The target is a bacterial helix-turn-helix domain-containing protein, possibly just one domain of it: MPTDTLDRPGQRSATRCATPGLAAVVAYVQAHAGEPLTPHELARVGCMSVRTLHAAFQQALGETPMSHLRRVRLERVRAELLRGDPARVRVTDVATAWGFCHQSRFAQQYRDRFGELPSRTLRS

The starting design is a 91-residue minibinder: MSKKKSIEEKILETKKELEKLVKLFNSGEEEKVKNSKWYKKLVKKRDEMLKNPENYDENGKPYVTLDDFDDDSLLDYFGMFVRFELKKLLQ

Co-folded model of the target and the binder:
Amino acid sequence: MPTDTLDRPGQRSATRCATPGLAAVVAYVQAHAGEPLTPHELARVGCMSVRTLHAAFQQALGETPMSHLRRVRLERVRAELLRGDPARVRVTDVATAWGFCHQSRFAQQYRDRFGELPSRTLRS
Amino acid sequence: MSKKKSIEEKILETKKELEKLVKLFNSGEEEKVKNSKWYKKLVKKRDEMLKNPENYDENGKPYVTLDDFDDDSLLDYFGMFVRFELKKLLQ
Repeated sequence: MPTDTLDRPGQRSATRCATPGLAAVVAYVQAHAGEPLTPHELARVGCMSVRTLHAAFQQALGETPMSHLRRVRLERVRAELLRGDPARVRVTDVATAWGFCHQSRFAQQYRDRFGELPSRTLRS
Repeated sequence: MSKKKSIEEKILETKKELEKLVKLFNSGEEEKVKNSKWYKKLVKKRDEMLKNPENYDENGKPYVTLDDFDDDSLLDYFGMFVRFELKKLLQ
């Protein structure tokens, strides 16, 4: 059930994390952007609290962990649209596969980042 | 009610429900998605988390960005979760 994925902030797990940290989280986002992710899961990956994760992302990248994830996902949507066959691919299908389930919000975010609507990219 | 349903029957019911939700997302039926039992449970869990004082510092500032848990973000997360779980069931 999806409700089990919204955990409280908690103490760092006693796992065998040699030197995780921000770089491990950034790499994890790149590798797992197509999966449902929460700030709590990312914090566990980095062997840090959610509070520390947030501070680390703000200091190093100037954005929240989830804002960074959304940016990576927008890049992935664009990559699929660029290689997609317009006769077989729907923008809505690609967007929802990457976690963009509000069509108007997605279209605005996409246009803000790439300077064109997703439908234009698909037909390019 | 009964544990008499086989594991296979429960998996098929879950797959069918996930397929329905994916179709609703793809057709833009956001209101119907939000009325599903699974989404309502997710909303309840989010609301409980946001009311828990352990998630706030001494000044009342949340440890997580509240925009990550607004209704739009929750719907986006749910859509990803539904598709991911369906993919696991399809092999």

The binder's fourth helix lies across two stretches of the target, Gly34 to Thr38 and Thr96 to His102, and reaches the target's Arg105. The loop before this helix meets the target's Pro39, Val50, His54, Met66 and Arg70, while the third helix touches the target's N-terminal segment.

All structures and binding outcomes here are computed predictions, with no experimental measurement behind them. Each candidate carries one or two mutations in the binder and is compared with the parent, the best design up to that point.

## Candidate 1: position 83

The first mutation puts methionine in place of Arg83, which rests against the target's Thr96 and Ala97 from the fourth helix. Predicted affinity decreases. Methionine keeps only Thr96, and the binder's Asp68 trades its salt bridge with the target's Arg70 for a hydrogen bond to His54. Arginine's reach and polar tip may suit this spot better.

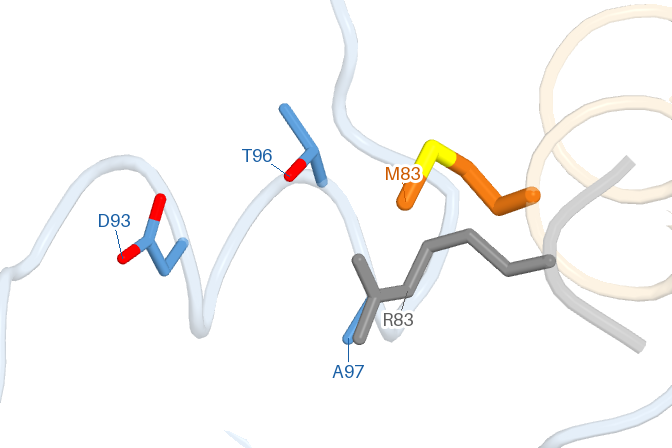
Methionine in place of Arg83 near the target's Asp93, Thr96 and Ala97, with the old side chain gray, the new one orange and target residues blue. Only one of the repeated predictions is pictured each time, with dashes for its possible hydrogen bonds; some don't hold up in repeat predictions, and the text doesn't count them.

## Candidate 2: position 45

In the third helix, arginine goes in place of Lys45, which lies against the target's Thr3 and Leu6. Predicted affinity is essentially unchanged, and the parent stays. Arginine finds no lasting partner, suggesting that the lysine's contacts contribute little.

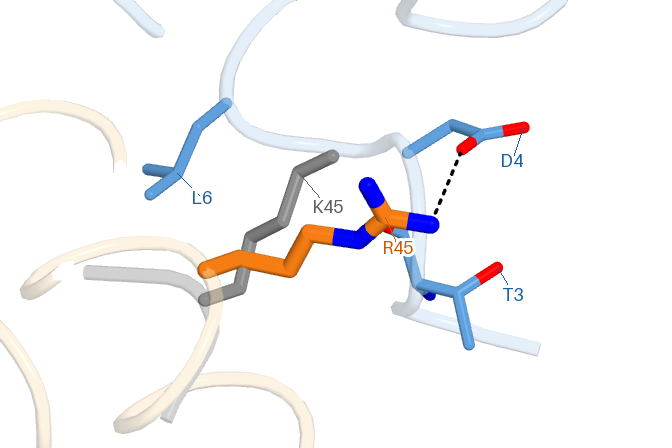
Arginine in place of Lys45, with the target's Thr3, Asp4 and Leu6.

## Candidate 3: position 63

Phenylalanine in place of Tyr63 removes a hydroxyl from a loop residue that leans on the target's Arg51. There is no clear predicted gain or loss. The ring still meets Arg51, its backbone hydrogen-bonds to the target's His54, and the binder's Val64 also touches that histidine. The hydroxyl seems dispensable.

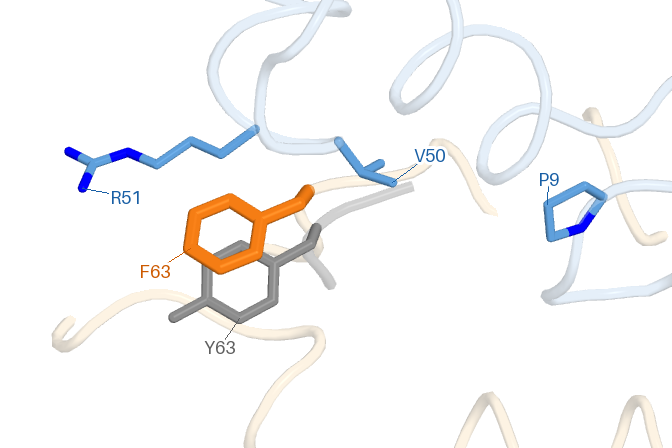
Phenylalanine in place of Tyr63, with the target's Pro9, Val50 and Arg51.

## Candidate 4: position 83

This candidate has glutamate in place of Arg83, reversing the charge beside the target's Thr96 and Ala97. The result is a predicted loss. Glutamate only grazes Thr96. It is shorter than arginine, and its carboxylate may be unwelcome near the target's Asp93.

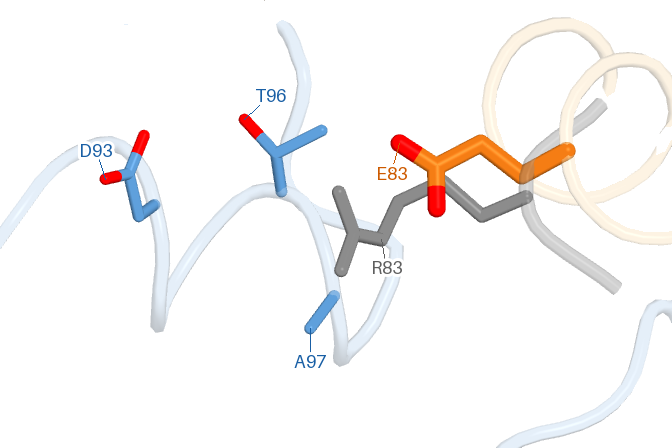
Glutamate in place of Arg83, with the target's Asp93, Thr96 and Ala97.

## Candidate 5: position 78

Proline goes in place of Phe78, a fourth-helix residue touching the target's Pro2. Predicted affinity decreases sharply, and the binder can no longer be placed reliably on the target. Proline lacks the amide hydrogen that a helix needs, so distortion of the main binding helix is a likelier cause than the loss of one contact.

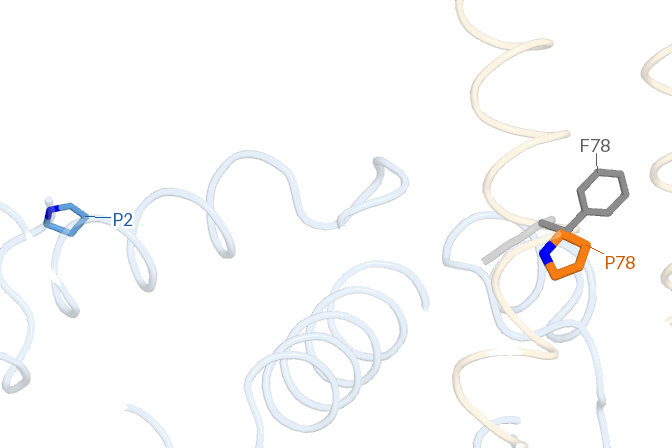
Proline in place of Phe78, with the target's Pro2.

## Candidate 6: position 25

Tyrosine in place of Phe25 adds a hydroxyl to a first-helix ring that sits against the target's Cys101. Predicted affinity decreases. The ring still reaches Cys101, but the binder shifts on the target, perhaps because the hydroxyl has no comfortable place in the original arrangement.

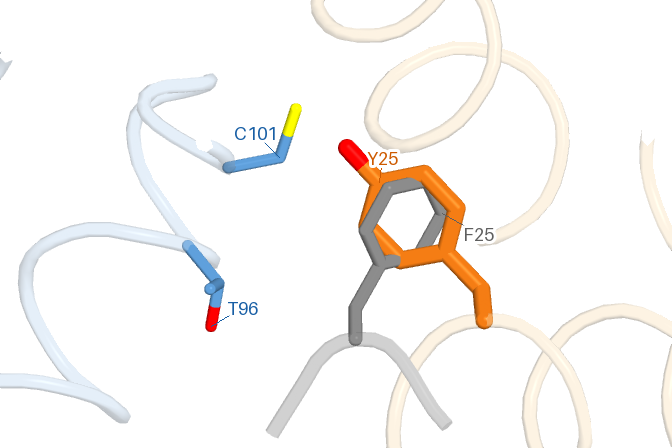
Tyrosine in place of Phe25, with the target's Thr96 and Cys101.

## Candidate 7: positions 69 and 84

Two mutations come together: methionine in place of Phe69, a loop residue touching the target's Leu6 and Pro39, and proline in place of Phe84, which covers the target's Glu35 and Pro36. The predicted loss is large, and the modelled complex is too uncertain to read contacts from. Proline in the fourth helix is a natural suspect, but two interface rings disappear at once and the blame cannot be divided.

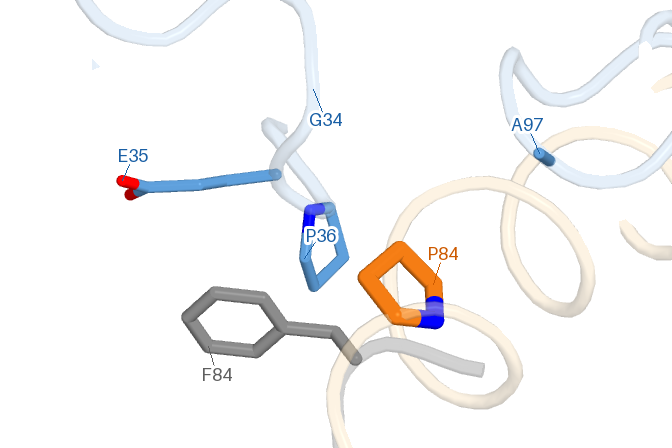
Proline in place of Phe84, laid onto the parent's pose, with the target's Gly34, Glu35, Pro36 and Ala97.

## Candidate 8: positions 55 and 83

Here aspartate goes in place of Asn55, a loop residue brushing the target's Arg8 and Pro9, and leucine in place of Arg83, the neighbor of the target's Thr96 and Ala97. Predicted affinity holds about level, so neither is kept. Aspartate skims the target's His40, Ser49 and Val50, while leucine retains Ala97. The binder's Asp68 leaves the target's Arg70 for Pro39 and His54, and its Phe81 picks up the target's Thr5.

Leucine may be tolerated, or the aspartate may offset its cost. Since the Arg70 salt bridge breaks here too, its absence alone probably does not explain the methionine result.

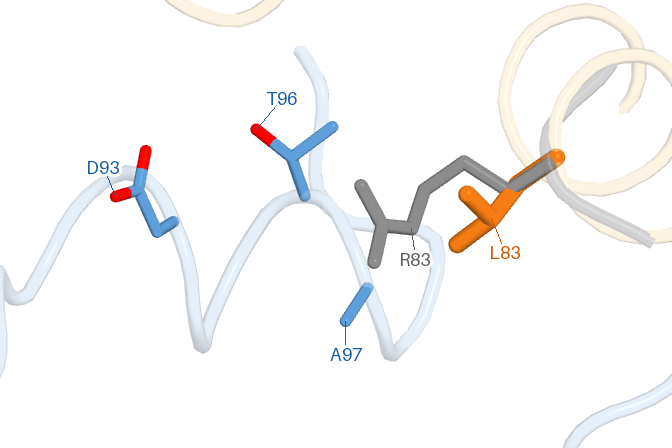
Leucine in place of Arg83, with the target's Asp93, Thr96 and Ala97.

## Candidate 9: positions 72 and 83

This pair puts glutamate in place of both Asp72 and Arg83. The aspartate hydrogen-bonds to the target's His102 and forms a salt bridge with Arg105, while the arginine lies on the target's Thr96 and Ala97. Together they give a predicted loss. Glu72 keeps the salt bridge and still touches His102, though without the hydrogen bond; Glu83 has no stable contact. The binder's Val64 gains the target's His54. Glu83 is already unfavorable alone, so Glu72 need not be at fault.

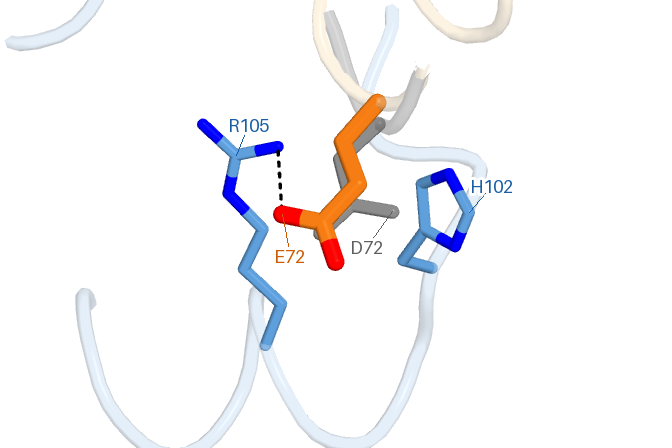
Glutamate in place of Asp72, with the target's His102 and Arg105.

## Candidate 10: position 41

Arginine goes in place of Lys41, a third-helix residue with no persistent target contact. Predicted affinity stays about where it was, as does the parent. Arginine makes no lasting contact either, and exchanging one positive side chain for another probably changes little here.

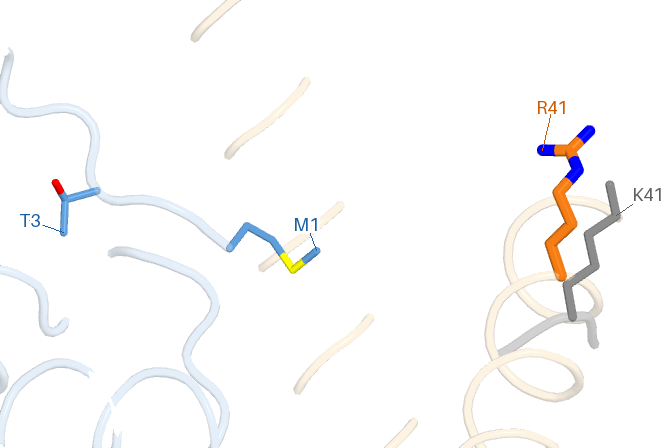
Arginine in place of Lys41, with the target's Met1 and Thr3.

## Candidate 11: position 83

Tryptophan in place of Arg83 brings a large ring to the position facing the target's Thr96 and Ala97. Predicted affinity decreases. Tryptophan touches only Ala97, and the binder's Asp68 again swaps the target's Arg70 for His54. Extra bulk apparently does not substitute for arginine's fit across both residues.

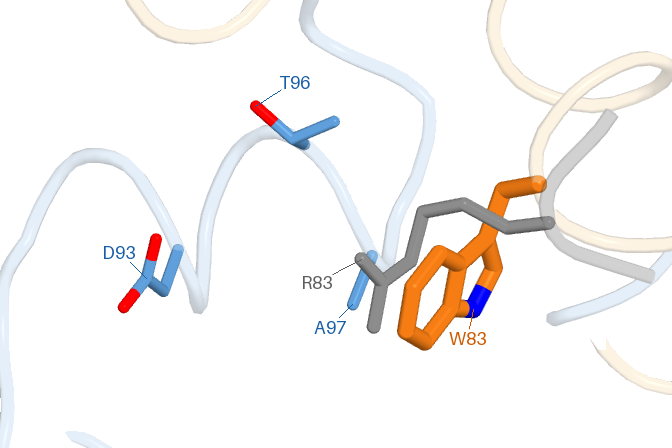
Tryptophan in place of Arg83, with the target's Asp93, Thr96 and Ala97.

## Candidate 12: position 42

The next mutation is tryptophan in place of Leu42, which lightly touches the target's Pro2 and Leu6 from the third helix. It brings a predicted loss. The ring makes no sustained target contact, and the binder's Tyr77 comes away from the target's Pro36. The larger side chain may disturb the binder's own packing.

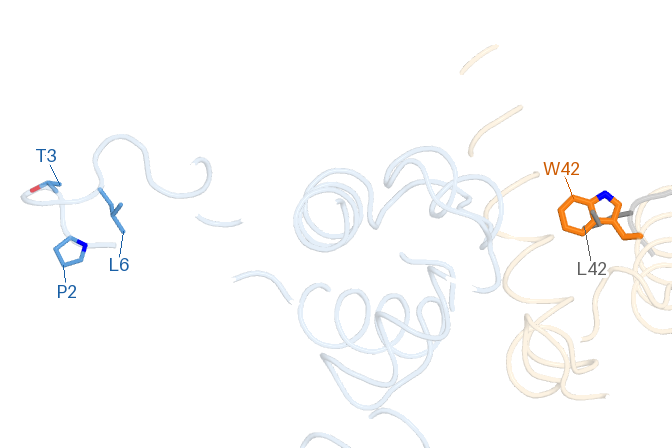
Tryptophan in place of Leu42, with the target's Pro2, Thr3 and Leu6.

## Candidate 13: position 46

Also in the third helix, leucine goes in place of Arg46, which just reaches the target's Leu6. Predicted affinity decreases. Leucine has no regular target partner, and the binder moves: its Asp68 loses the target's Met66 and Arg70, and its Asp72 stops resting on His102, although its Phe69 gains Thr38. Such distant effects suggest that the arginine helps hold the binder's interface in shape.

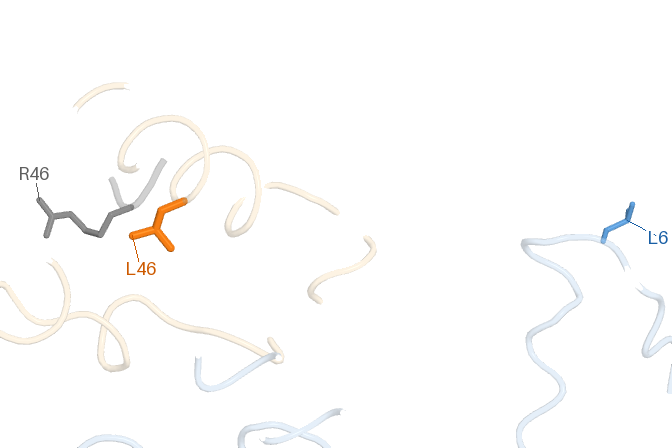
Leucine in place of Arg46, with the target's Leu6.

## Candidate 14: position 81

Lysine goes in place of Phe81, a fourth-helix residue contacting the target's Met1, Pro2 and Pro36. Predicted affinity increases, and this candidate becomes the parent. Lysine keeps both prolines and exchanges Met1 for Thr5. Its hydrocarbon stem may supply enough packing while the charged tip stays in water, though no new salt bridge appears to account for the improvement.

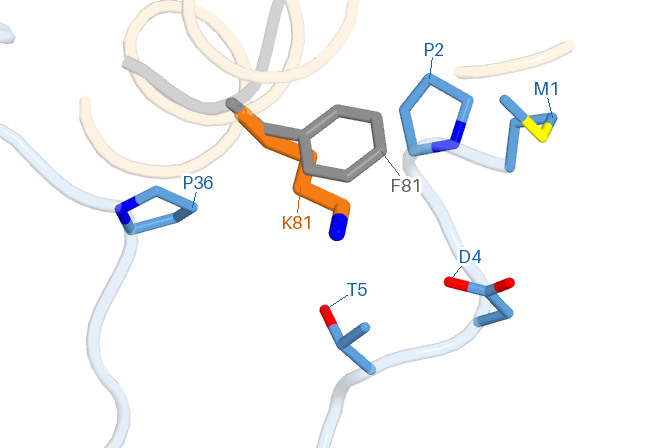
Lysine in place of Phe81, with the target's Met1, Pro2, Asp4, Thr5 and Pro36.

## Candidate 15: position 30

With Lys81 on board, leucine goes in place of Glu30, a second-helix residue lying against the target's His102. This gives a predicted gain and a new parent. Leucine touches the target's Cys101 as well as His102. A nonpolar side chain plausibly covers the cysteine better, and avoids the cost of drawing a carboxylate partly out of water.

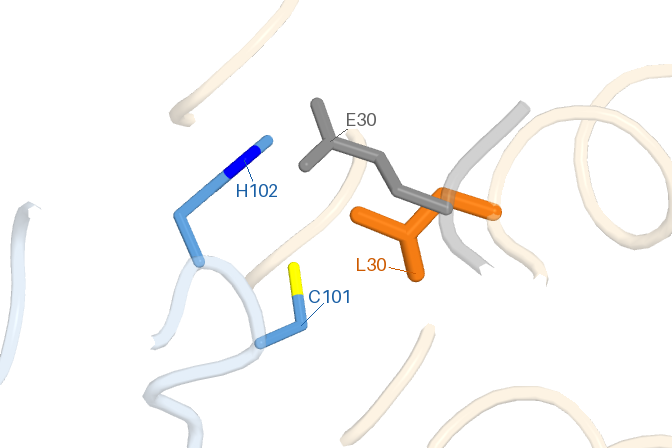
Leucine in place of Glu30, with the target's Cys101 and His102.

## Candidate 16: positions 80 and 84

This candidate combines aspartate in place of Met80 with tyrosine in place of Phe84. The methionine nestles among the target's Gly34, Glu35, Pro36, Arg73, Trp98 and Gly99, and the phenylalanine covers Glu35 and Pro36. Predicted affinity decreases steeply.

Aspartate forms a salt bridge with Arg73 but otherwise keeps only Pro36 and Gly99, while tyrosine retains the old ring's partners. The binder shifts, its Asp76 taking over the target's Arg105 from Asp72. Its Asn26 loses a hydrogen bond to the target's Thr96, and its Leu30 leaves Cys101. A short, charged side chain probably fills the methionine's niche poorly, although the tyrosine may contribute.

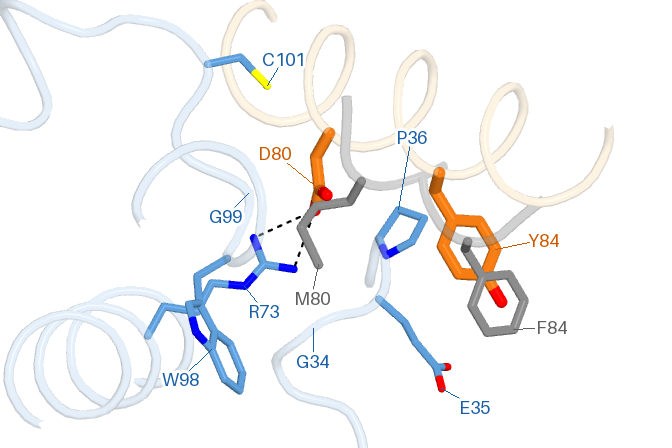
Aspartate in place of Met80 and tyrosine in place of Phe84, with target residues including Glu35, Pro36, Arg73 and Trp98.

## Candidate 17: positions 41 and 67

Glutamate goes in place of both Lys41, in the third helix, and Asp67, in the loop; neither has a lasting target contact. The pair yields a predicted gain, and both are carried forward. Neither glutamate engages the target steadily, but the binder's Phe69 picks up the target's His40 while its Val64 releases Val50. The contacts offer no clear explanation. Added negative charge or a resettled loop might help, and neither mutation can be credited alone.

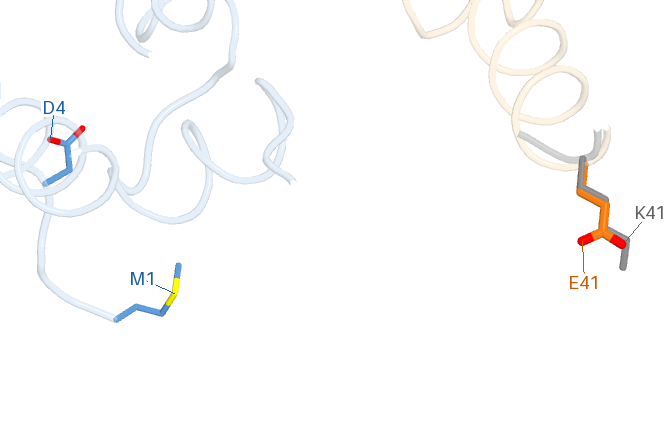
Glutamate in place of Lys41, with the target's Met1 and Asp4.

## Candidate 18: position 69

Leucine goes in place of Phe69, which now lies against the target's Pro39 and His40. Predicted affinity decreases. Leucine holds neither partner. The binder's Thr65 loses its hydrogen bond to the target's His54 and its Tyr77 leaves Leu37, although its Tyr63 gains a hydrogen bond to Arg51. The ring's reach and flat face seem to anchor this loop.

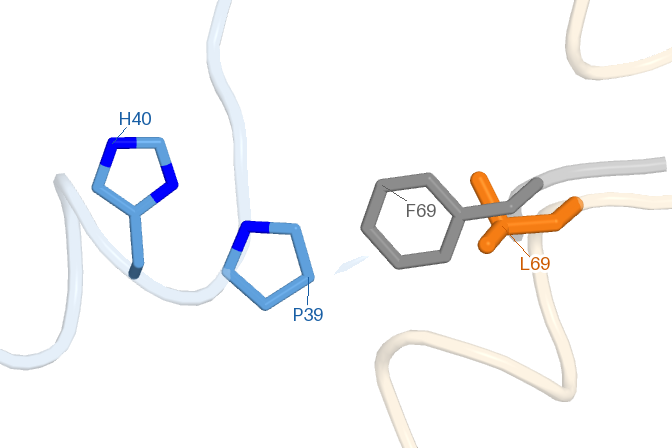
Leucine in place of Phe69, with the target's Pro39 and His40.

## What the target wants

The best design is candidate 17, carrying Leu30, Glu41, Glu67 and Lys81. Its modelled interface is confident, and its predicted gain over the start is large.

Its sequence is: MSKKKSIEEKILETKKELEKLVKLFNSGELEKVKNSKWYKELVKKRDEMLKNPENYDENGKPYVTLEDFDDDSLLDYFGMKVRFELKKLLQ

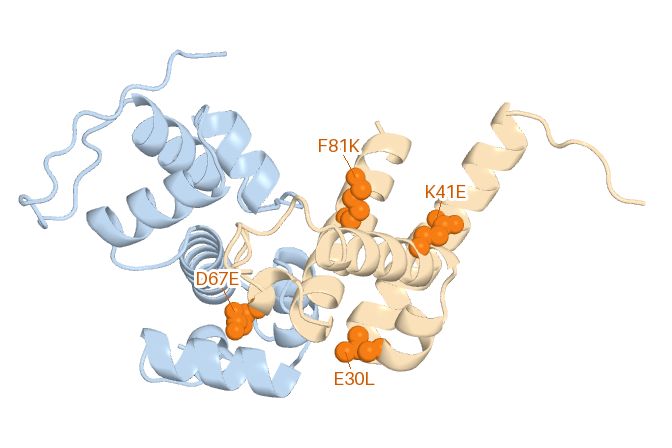
The final complex, with the target pale blue, the binder pale orange and side chains that differ from the start as orange spheres.

The predictions favor an intact fourth helix with broad packing around the target's Pro36, supplied by the binder's Tyr77, Met80 and Phe84, and with lysine preferred to phenylalanine at 81. They favor nonpolar cover for the target's Cys101 from Phe25 and Leu30, and an aromatic ring at binder position 69 against the target's Pro39 and His40. Arginine at 83, which finally hydrogen-bonds to the target's Thr96 and touches Ala97, beats every single replacement tried.

Polar contacts complete the modelled interface, though most are never tested directly. The binder's Asp68 and Asp72 pair with the target's Arg70 and Arg105, while its Asn26, Thr65 and Asp76 hydrogen-bond to the target's Thr96, His54 and Cys101 backbone, respectively. Glutamates at 41 and 67 are favored together, whereas conservative swaps at 45 and 63 matter little.

In the binder, the predictions argue against proline in the fourth helix, a hydroxyl on the ring at 25, tryptophan at 42, leucine at 46 or 69 and, probably, trading Met80's packing for a salt bridge.